Swaps at an antibody interface with CopZ

The target is the copper chaperone CopZ from Actinomycetes, shown here as a chain that may be only one domain: MAANEYQVTGMTCGHCEMSVREEVSEVPGVEEIQVSAQTGKLVVSGSGDIDEAKVLAAVEEAGYTAVRARRHHHQRGSRSPSTPTATGAERAPLTARA
The incumbent at the outset is an antibody Fv, numbered sequentially along each chain: VH: QVQLQESGPGLVKPSETLSLTCTVSGGSISGQFYTWGWIRQPPGKGLEWIGSITYSGSTDYNPSLKSRVTISVDTSKNQFSLKMNSMTAADTAVYYCARAFAIRDDESRPNVDFVMNYWGQGTLVTVSS VL: QSALTQPPSVSGAPGQRVAISCTGSSANIGAGYAVHWYQQLPRTAPKLLIYGNSSRMSGVPDRFSGSQSGTSASLVITGLQPEDEADYFCQSFDVSLLAEVFGTGTKVTVL

Predicted complex (target, then binder):
């Protein structure tokens, strides 16, 4: 699963995170979303290509501004501890959660 | 703003079938991160999850109700529905539709949680002869 | 029996601290499913306050906080205000029941 990292400015509190998750969740190809208001880091993951321009537009729709972070060849993006990750609902039927 | 609105009859006779529809406006029902659920609350009591559906039609039902519940989705109308057979007085409740967002904790286990972040206003269904 | 148990009521004067427990089991909170909290004002639908144990929704004041330990969770309201008078419900998932489960509910009364 490929991860694409962005830096978001304007997120000053934890409640901003759900707004970003909701908007970015509409971008085609996105399967997981990690976001931290504390660090401004947004990591968007999927098995296919994810259109950067659509991610930037989604962050603007949530009320913030983002730029693509510099890629590192061997590193997945760092995670914010205890920040929930948004994920695809169809991958979690009742039987998978048991 | 996403809004959900329940519609259907407020009175159902014992043994008959309840049929409710939830209309979604201000957003599309077709999101892959969402489930669309039904929850009920008997007057003065707590909340009971009935079941949920994804936009592609995948359903999960509370096993305690599964034998008499059907949830369906119509993406062309931006709606989802509840049918509950064999209604009794114990089924008298306010019925809510809700959108749930799928999240998980990265720390220790990949358990997925569904959080109901948008609710309809609710509709009272009374089962009485 | 309910999978998540809450005290039926708690009360406090304006400005005081109240805490609402959500007692679960190894089949739900203890199985690693997070706790979410809903506020239900009189004659209204529940409104999500806190998700993922401790994350506040947009517009929820800092005086609301959530925590989880072992098989239980807690919602704390500091600086209690008259508008906080409502019913509060916790929610998690139960692997034995194979269902989303809600707590028994707590009425908060502001004196």
């Amino acid at each position: 699963m490929a991860a694409n990292e962005y830096q978001v400015t304007g997120m000053t509190c934890g409640h901003c995170e759900m707004s970003v998750r909701e908007e970015v969740s509409e971008v085609p190809g996105v399967e997981e979303i990690q976001v931290s208001a504390q660090t401004g880091k947004l990591v968007v993951s999927g098995s296919g290509d994810i259109d950067e321009a659509k991610v930037l537009a989604a962050v603007e729709e949530a009320g913030y501004t983002a730029v693509r972070a510099r890629r590192h060849h061997h590193q997945r993006g760092s995670r914010s501890p205890s920040t929930p990750t948004a994920t695809g609902a169809e991958r979690a039927p009742l039987t998978a959660r048991a | 703003q996403v809004q959900l609105q329940e519609s259907g009859p407020g009175l159902v006779k014992p043994s008959e079938t309840l049929s409710l529809t939830c209309t979604v406006s201000g957003g599309s029902i077709s999101g892959q991160f969402y489930t669309w659920g039904w929850i009920r609350q008997p007057p003065g009591k707590g909340l009971e999850w009935i079941g949920s559906i994804t936009y592609s039609g995948s359903t999960d039902y509370n096993p305690s109700l599964k034998s008499r519940v059907t949830i369906s989705v119509d993406t062309s109308k931006n709606q989802f529905s509840l049918k509950m057979n064999s209604m009794t007085a114990a089924d008298t409740a306010v019925y809510y539709c809700a959108r749930a967002f799928a999240i998980r904790d990265d720390e220790s286990r990949p358990n997925v949680d569904f959080v109901m972040n948008y609710w309809g206003q609710g509709t009272l269904v009374t089962v009485s002869s | 029996q309910s999978a998540l148990t809450q005290p039926p009521s708690v009360s406090g004067a304006p400005g005081q601290r109240v805490a609402i427990s959500c007692t679960g089991s190894s089949a739900n909170i203890g199985a690693g499913y997070a706790v979410h909290w809903y506020q239900q004002l009189p004659r209204t639908a529940p409104k999500l306050l806190i998700y993922g144990n401790s994350s506040r929704m947009s517009g929820v004041p800092d005086r609301f906080s959530g925590s989880q330990s072992g098989t239980s969770a807690s919602l704390v309201i500091t600086g209690l205000q008259p508008e906080d008078e409502a019913d509060y419900f916790c929610q998690s998932f139960d692997v034995s029941l194979l269902a989303e489960v809600f707590g028994t509910g707590t009425k908060v009364t502001v004196l």
Every structure here, and the direction of every change in binding, comes from computation and has not been confirmed by measurement.

The first candidate makes two heavy-chain swaps, F33M in CDR-H1 and S56N in CDR-H2. Phe33 rests against the target's Ser25, Val30, Glu31, Ile33, Ala86 and Thr87, while Ser56 hydrogen-bonds to the target's Glu90. Is the pair an upgrade?

Prediction: no, a downgrade, and a large one. Neither new side chain can be placed reliably, so no new contacts can be read. Methionine may cover this patch less well than a flat aromatic ring, but the two swaps are not separated. The incumbent stays.

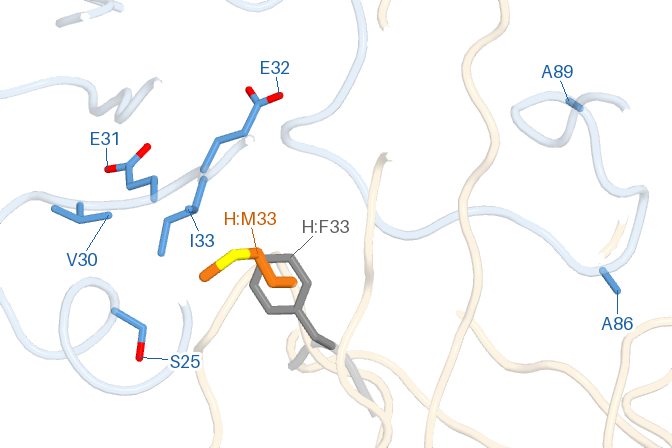
Heavy-chain F33M, old side chain gray and new one orange, with target residues including Ser25, Val30, Glu31 and Ile33 in blue. The close-ups each come from a single predicted structure, whose polar contacts are dashed; the discussion ignores those that don't recur across predictions.

The next candidate combines heavy-chain R104G in CDR-H3 with light-chain G52L in CDR-L2. Arg104 forms a salt bridge with the target's Glu32, packs against Thr85 and pairs with it backbone to backbone. Gly52 has no steady contact. Does the combination favour binding or disfavour it?

Prediction: it favours it, plainly. Gly104 keeps the backbone pairing but gives up the salt bridge, while Leu52 settles against the target's Pro84. Nearby, heavy-chain Ile103 trades Thr85 for Arg21 and Ala86. The new greasy contact at Pro84 may help outweigh the lost charge pair. Both swaps carry forward.

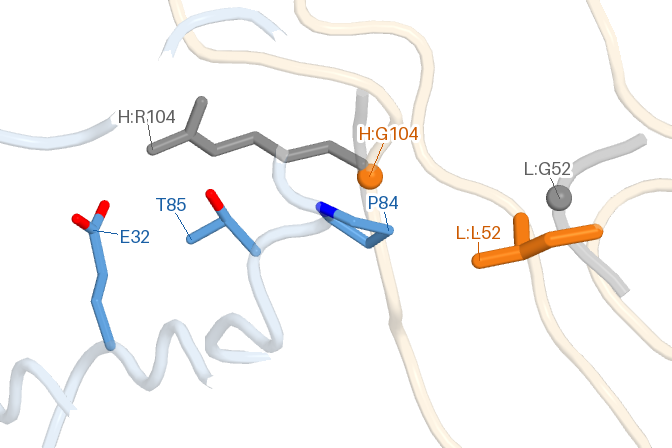
Heavy-chain R104G and light-chain G52L, with target residues Glu32, Pro84 and Thr85.

Now take heavy-chain F114H in CDR-H3 with light-chain L52Y in CDR-L2. Phe114 packs against the target's Ala89, Ala92 and Arg97, and Leu52 against Pro84. Would these swaps tighten or loosen the grip on the target?

Prediction: loosen it, by a wide margin. The model finds no dependable position for either newcomer. Histidine is smaller and more polar than phenylalanine, which may suit the two alanines less, though L52Y could share the blame. The incumbent is unchanged.

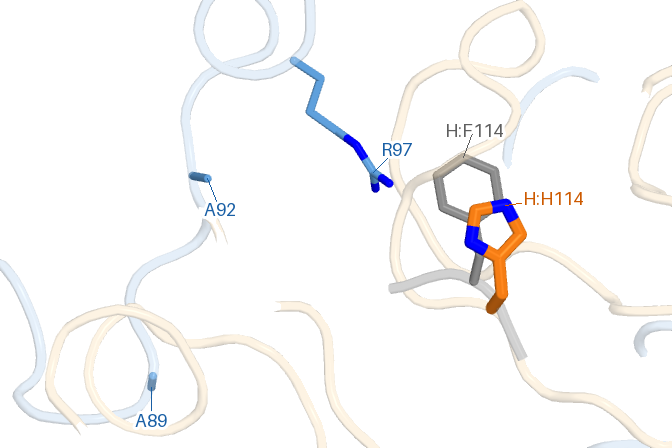
Heavy-chain F114H, with target residues Ala89, Ala92 and Arg97.

Another candidate carries heavy-chain F101E and G104R, both in CDR-H3, and light-chain L52G. Phe101 packs on the target's Met18, Arg21, Ser25 and Ala86; Gly104 offers only its backbone pairing with Thr85; Leu52 touches Pro84. Can you tell me whether this trio improves or worsens binding to the target?

Prediction: it worsens it, severely. None of the three is placed with confidence. Since G104R and L52G simply restore the starting residues, F101E is a natural suspect: a charged side chain probably sits poorly beside Met18 and Ala86. The incumbent keeps its place.

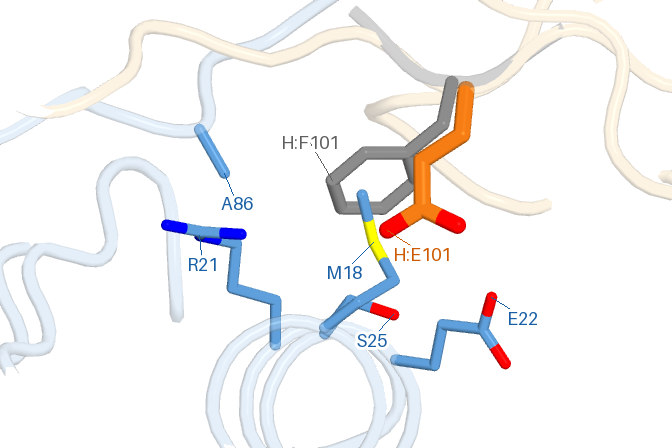
Heavy-chain F101E laid onto the earlier design's pose, with target residues Met18, Arg21, Glu22, Ser25 and Ala86.

Next come heavy-chain Y34S in CDR-H1 and S58N in CDR-H2, plus light-chain Y51H in the framework. Tyr34 hydrogen-bonds to the target's Ser25 and Glu26, Ser58 has only marginal contact with Glu90, and Tyr51 packs on Met18 and hydrogen-bonds to Arg21. Does the trio improve complementarity at the interface with the target?

Prediction: no, binding worsens by a large amount. The new side chains have no trustworthy positions. Both tyrosines give way to smaller groups, which may leave less surface covered, but no single swap can be blamed. Nothing carries forward.

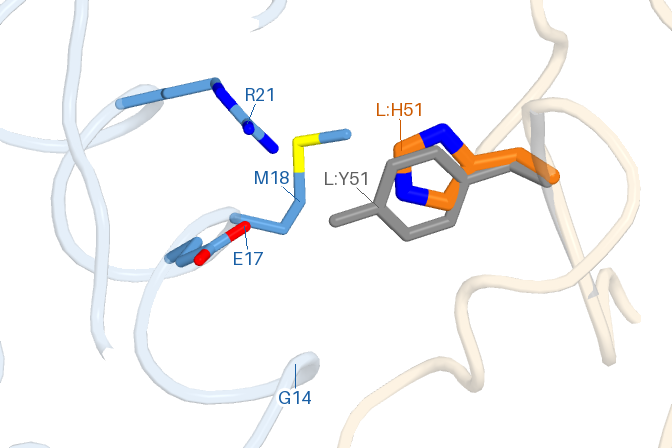
Light-chain Y51H laid onto the earlier design's pose, with target residues Gly14, Glu17, Met18 and Arg21.

This candidate is all heavy chain: S56T in CDR-H2, with F101L and G104R in CDR-H3. Ser56 hydrogen-bonds to the target's Glu90, Phe101 packs on Met18, Arg21, Ser25 and Ala86, and Gly104 pairs with the backbone of Thr85. Is it an upgrade?

Prediction: no, a downgrade, again large. The model leaves all three positions unresolved. Leucine is greasy but lacks the ring of Phe101, which may cost coverage; the separate effects remain unknown. The incumbent holds.

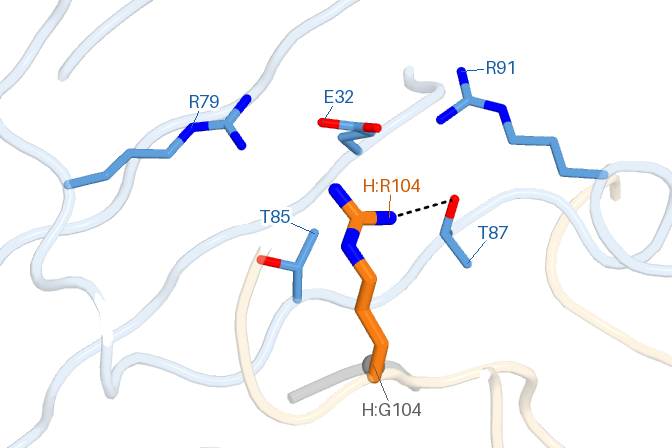
Heavy-chain G104R, with target residues Glu32, Arg79, Thr85, Thr87 and Arg91.

Consider heavy-chain A102W in CDR-H3 with light-chain L98T in CDR-L3. Ala102 pairs backbone to backbone with the target's Thr87 and packs on Thr87 and Ala89. Leu98 packs on the target's Ala98. Does the pair favour binding or disfavour it?

Prediction: it disfavours it strongly. The antibody takes up a different pose, in which Trp102 touches only Leu94 and Thr98 has no steady contact. Tryptophan is probably too bulky for a place that small alanine fills, although L98T came along too. The incumbent remains.

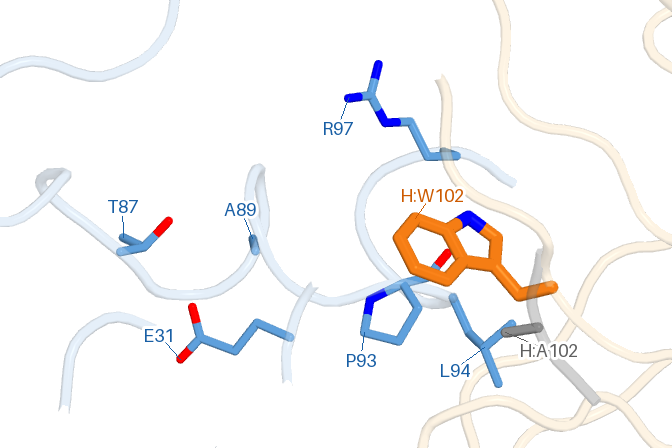
Heavy-chain A102W, with target residues Glu31, Thr87, Ala89, Pro93, Leu94 and Arg97.

Another trio has heavy-chain A102G and D106E, both in CDR-H3, and light-chain L52F. Ala102 holds the same contacts with Thr87 and Ala89, Asp106 touches the target's Pro81, and Leu52 touches Pro84. Would it tighten or loosen the grip on the target?

Prediction: loosen it, by a lot. No swapped residue gets a credible position. Glycine makes a chain more flexible, which may disturb the pairing at Thr87, but the contacts do not show which swap matters most. All three are dropped.

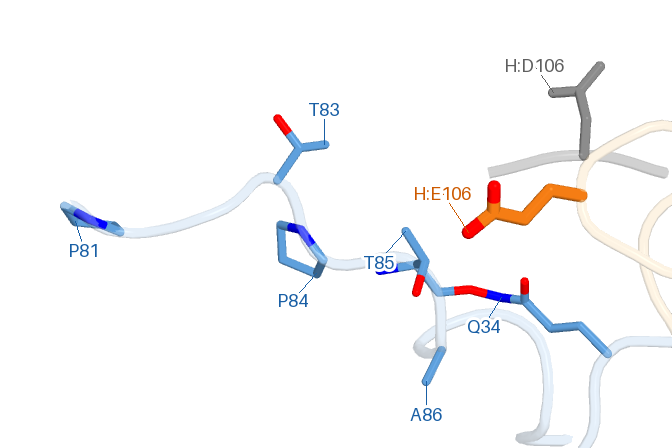
Heavy-chain D106E, with target residues Gln34, Pro81, Thr83, Pro84, Thr85 and Ala86.

Three CDR-H3 swaps arrive together in the heavy chain: R99K, G104R and D106R. Arg99 forms a salt bridge with the target's Glu22, Gly104 pairs with the backbone of Thr85, and Asp106 packs on Pro81. Can you tell me whether they improve or worsen binding to the target?

Prediction: they improve it, plainly. Lys99 loses steady contact, but Arg104 bridges to Glu32 and packs on Thr85 while keeping the backbone pairing, despite lying near like-charged Arg79. Arg106 packs on Ser82. Tyr34 loses its hydrogen bonds to Ser25 and Glu26. The regained charge pair with Glu32 may help, though no swap is isolated. All three join Leu52 in the new incumbent.

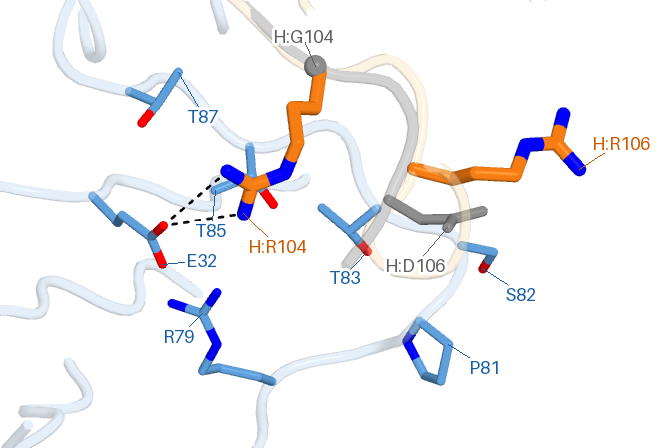
Heavy-chain G104R and D106R, with target residues including Glu32, Arg79, Pro81, Ser82 and Thr85.

Here heavy-chain F33L meets light-chain Y33F in CDR-L1 and L98F in CDR-L3. Heavy-chain Phe33 still covers the patch from Ser25 to Thr87. Light-chain Tyr33 packs on the target's Arg97 and hydrogen-bonds to its backbone, and Leu98 packs on Ala98. Does the trio improve complementarity at the interface with the target?

Prediction: no, binding worsens greatly. The pose shifts: Leu33 loses Val30, Ala86 and Thr87, light-chain Phe33 has only a marginal contact with Arg91, and Phe98 moves to Leu94. Heavy-chain Thr54 and Ser56 also lose their hydrogen bonds to Glu90. Phenylalanine lacks tyrosine's hydroxyl, a likely part of the loss. The incumbent stands.

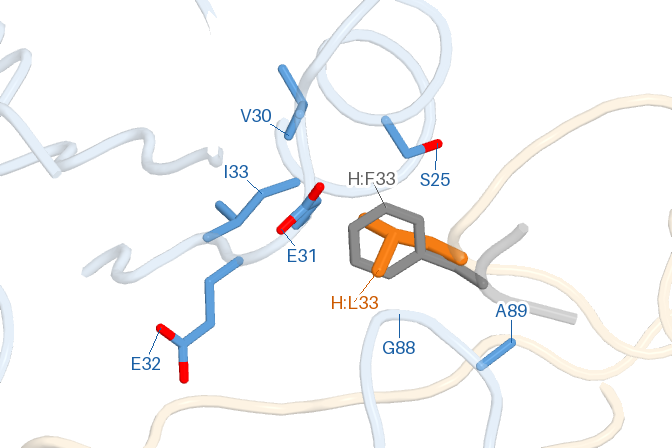
Heavy-chain F33L, with target residues including Ser25, Val30, Glu31, Ile33 and Gly88.

Two neighbours in heavy-chain CDR-H3 change next, I103L and R104I. Ile103 packs on the target's Arg21, Pro84 and Ala86; Arg104 bridges to Glu32 and packs on Thr85. Is the pair an upgrade?

Prediction: no, a large downgrade. Leu103 keeps only Ala86. Ile104 retains its backbone pairing with Thr85 and touches Thr87, while Arg106 takes over the bridge to Glu32 and Glu107 loses its bridge to Arg79. Uncharged isoleucine cannot pair with Glu32, but glycine at 104 featured in a better candidate, so that is not the whole story. Neither swap is kept.

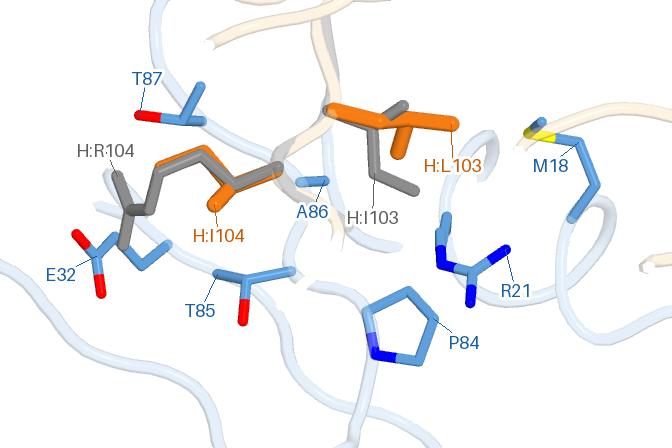
Heavy-chain R104I and I103L, with target residues including Arg21, Glu32, Pro84, Thr85 and Ala86.

The next candidate joins heavy-chain F33L and F114G with light-chain S58V in CDR-L2. Phe33 has its usual broad patch, Phe114 packs on the target's Ala89 and Arg97, and Ser58 packs on His15. Does the trio favour binding or disfavour it?

Prediction: it disfavours it, heavily. The modelled positions are too uncertain to interpret. Glycine has no side chain with which to replace Phe114's coverage, a probable contributor among three. The incumbent is retained.

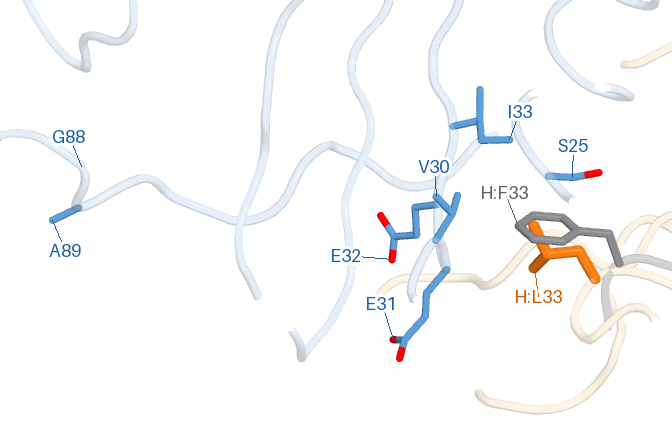
Heavy-chain F33L, with target residues including Ser25, Val30, Glu31, Ile33 and Gly88.

Now heavy-chain Y34R is joined by light-chain Y51K and F93V, the last in CDR-L3. Tyr34 grazes Glu22, Ser25, Glu26 and Ala89, Tyr51 packs on Met18 and hydrogen-bonds to Arg21, and Phe93 packs on Leu94 and Arg97. Would the trio tighten or loosen the grip on the target?

Prediction: loosen it, markedly. Again, no swapped side chain is reliably placed. Arg34 near two glutamates might look attractive, but Lys51 puts positive charge near Arg21, which may count against the trio. The incumbent is untouched.

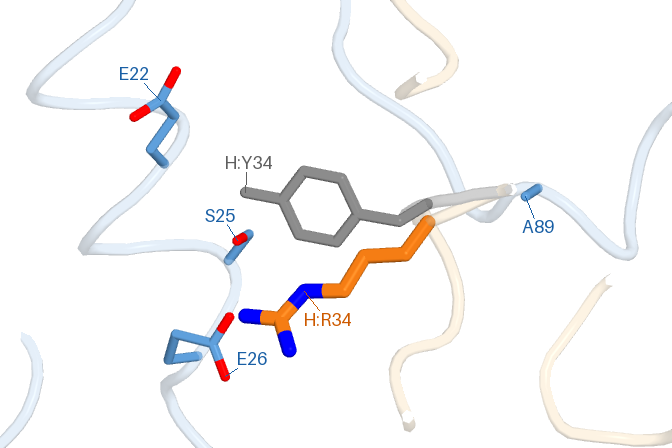
Heavy-chain Y34R laid onto the earlier design's pose, with target residues Glu22, Ser25, Glu26 and Ala89.

Two light-chain swaps follow: Y51M in the framework and E100D in CDR-L3. Tyr51 has the same contacts with Met18 and Arg21, and Glu100 forms a salt bridge with Arg97. Can you tell me whether they improve or worsen binding to the target?

Prediction: they worsen it, by a large step. Met51 still packs on Met18 but, lacking a hydroxyl, loses the hydrogen bond to Arg21. Asp100 keeps its salt bridge. Arg106 and Leu98 lose their contacts with Ser82 and Ala98. These changes seem modest beside so large a drop, so the contacts explain it only partly. Neither swap is adopted.

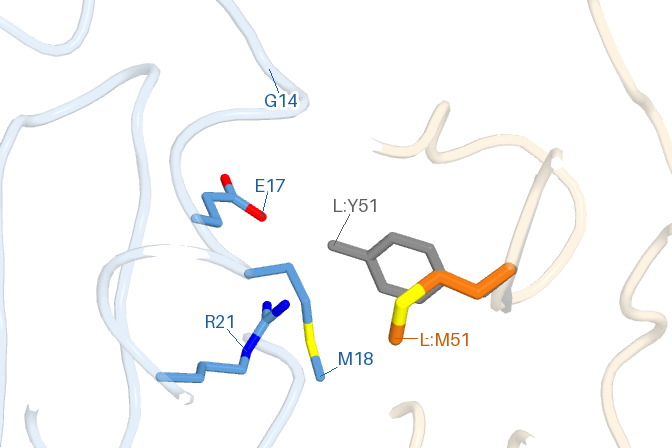
Light-chain Y51M, with target residues Gly14, Glu17, Met18 and Arg21.

Finally, consider heavy-chain Q32N in CDR-H1 and F101A in CDR-H3 with light-chain M57L in CDR-L2. Gln32 hydrogen-bonds to the backbone of Val30 and pairs backbone to backbone with Ala89. Phe101 packs on Met18, Arg21 and Ala86, and Met57 on Met18. Does the trio improve complementarity at the interface with the target?

Prediction: no, binding worsens by a wide margin. The model cannot fix any of the new side chains in place. Alanine is probably too small to cover what Phe101 covers, though the other swaps may contribute. The incumbent survives.

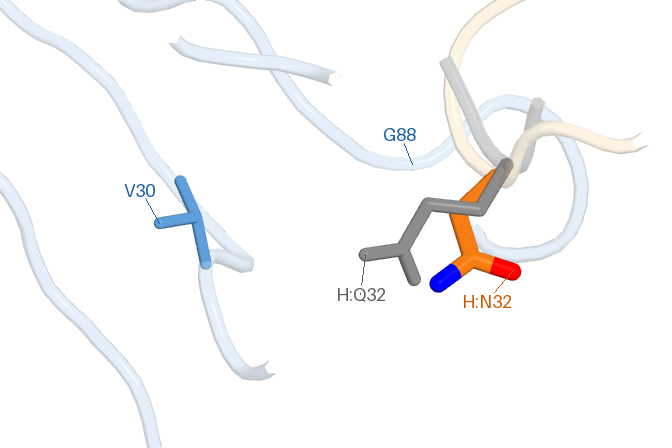
Heavy-chain Q32N laid onto the earlier design's pose, with target residues Val30 and Gly88.

The overall best is therefore the incumbent with heavy-chain Lys99, Arg104 and Arg106 and light-chain Leu52. Arg104 is also the starting residue, so three positions differ from the start. It is predicted to bind far better than the starting design, with moderate confidence in its interface: VH: QVQLQESGPGLVKPSETLSLTCTVSGGSISGQFYTWGWIRQPPGKGLEWIGSITYSGSTDYNPSLKSRVTISVDTSKNQFSLKMNSMTAADTAVYYCAKAFAIRDRESRPNVDFVMNYWGQGTLVTVSS VL: QSALTQPPSVSGAPGQRVAISCTGSSANIGAGYAVHWYQQLPRTAPKLLIYLNSSRMSGVPDRFSGSQSGTSASLVITGLQPEDEADYFCQSFDVSLLAEVFGTGTKVTVL

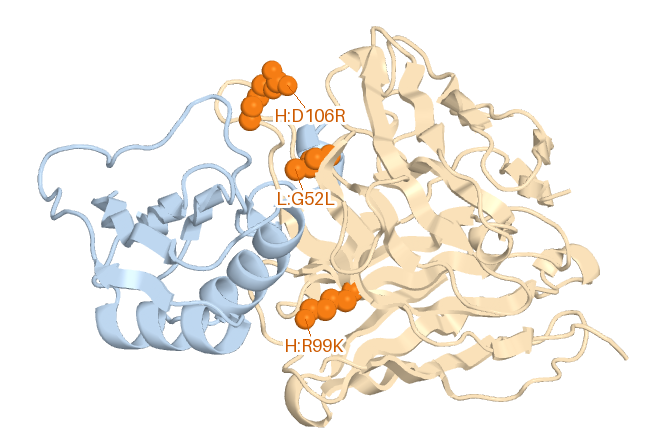
The whole final complex, target pale blue and binder pale orange, with side chains that differ from the start as orange spheres.

What does this target want from a binder? The predictions favor keeping broad aromatic side chains at heavy-chain 33, 101 and 114, where they cover the patches around Ile33, Met18 and Ala89. Every replacement tried there fell in a losing candidate, but always with company. Heavy-chain 102 seems to want something small: both tryptophan and glycine appeared in large losses. Light-chain Tyr51, facing Met18 and Arg21, and light-chain Tyr33, at Arg97, look worth keeping for both ring and hydroxyl.

Leucine at light-chain 52 suits Pro84 in the predictions, while glycine, tyrosine and phenylalanine there all came with losses. At heavy-chain 104, arginine can pair with Glu32, but its value depends on its partners, since it appears in both winning and losing candidates. Arginine at 106 belongs to the best design, yet its own share is unknown. Above all, avoid trading large contact residues for small or charged ones, and test swaps singly before assigning credit or blame.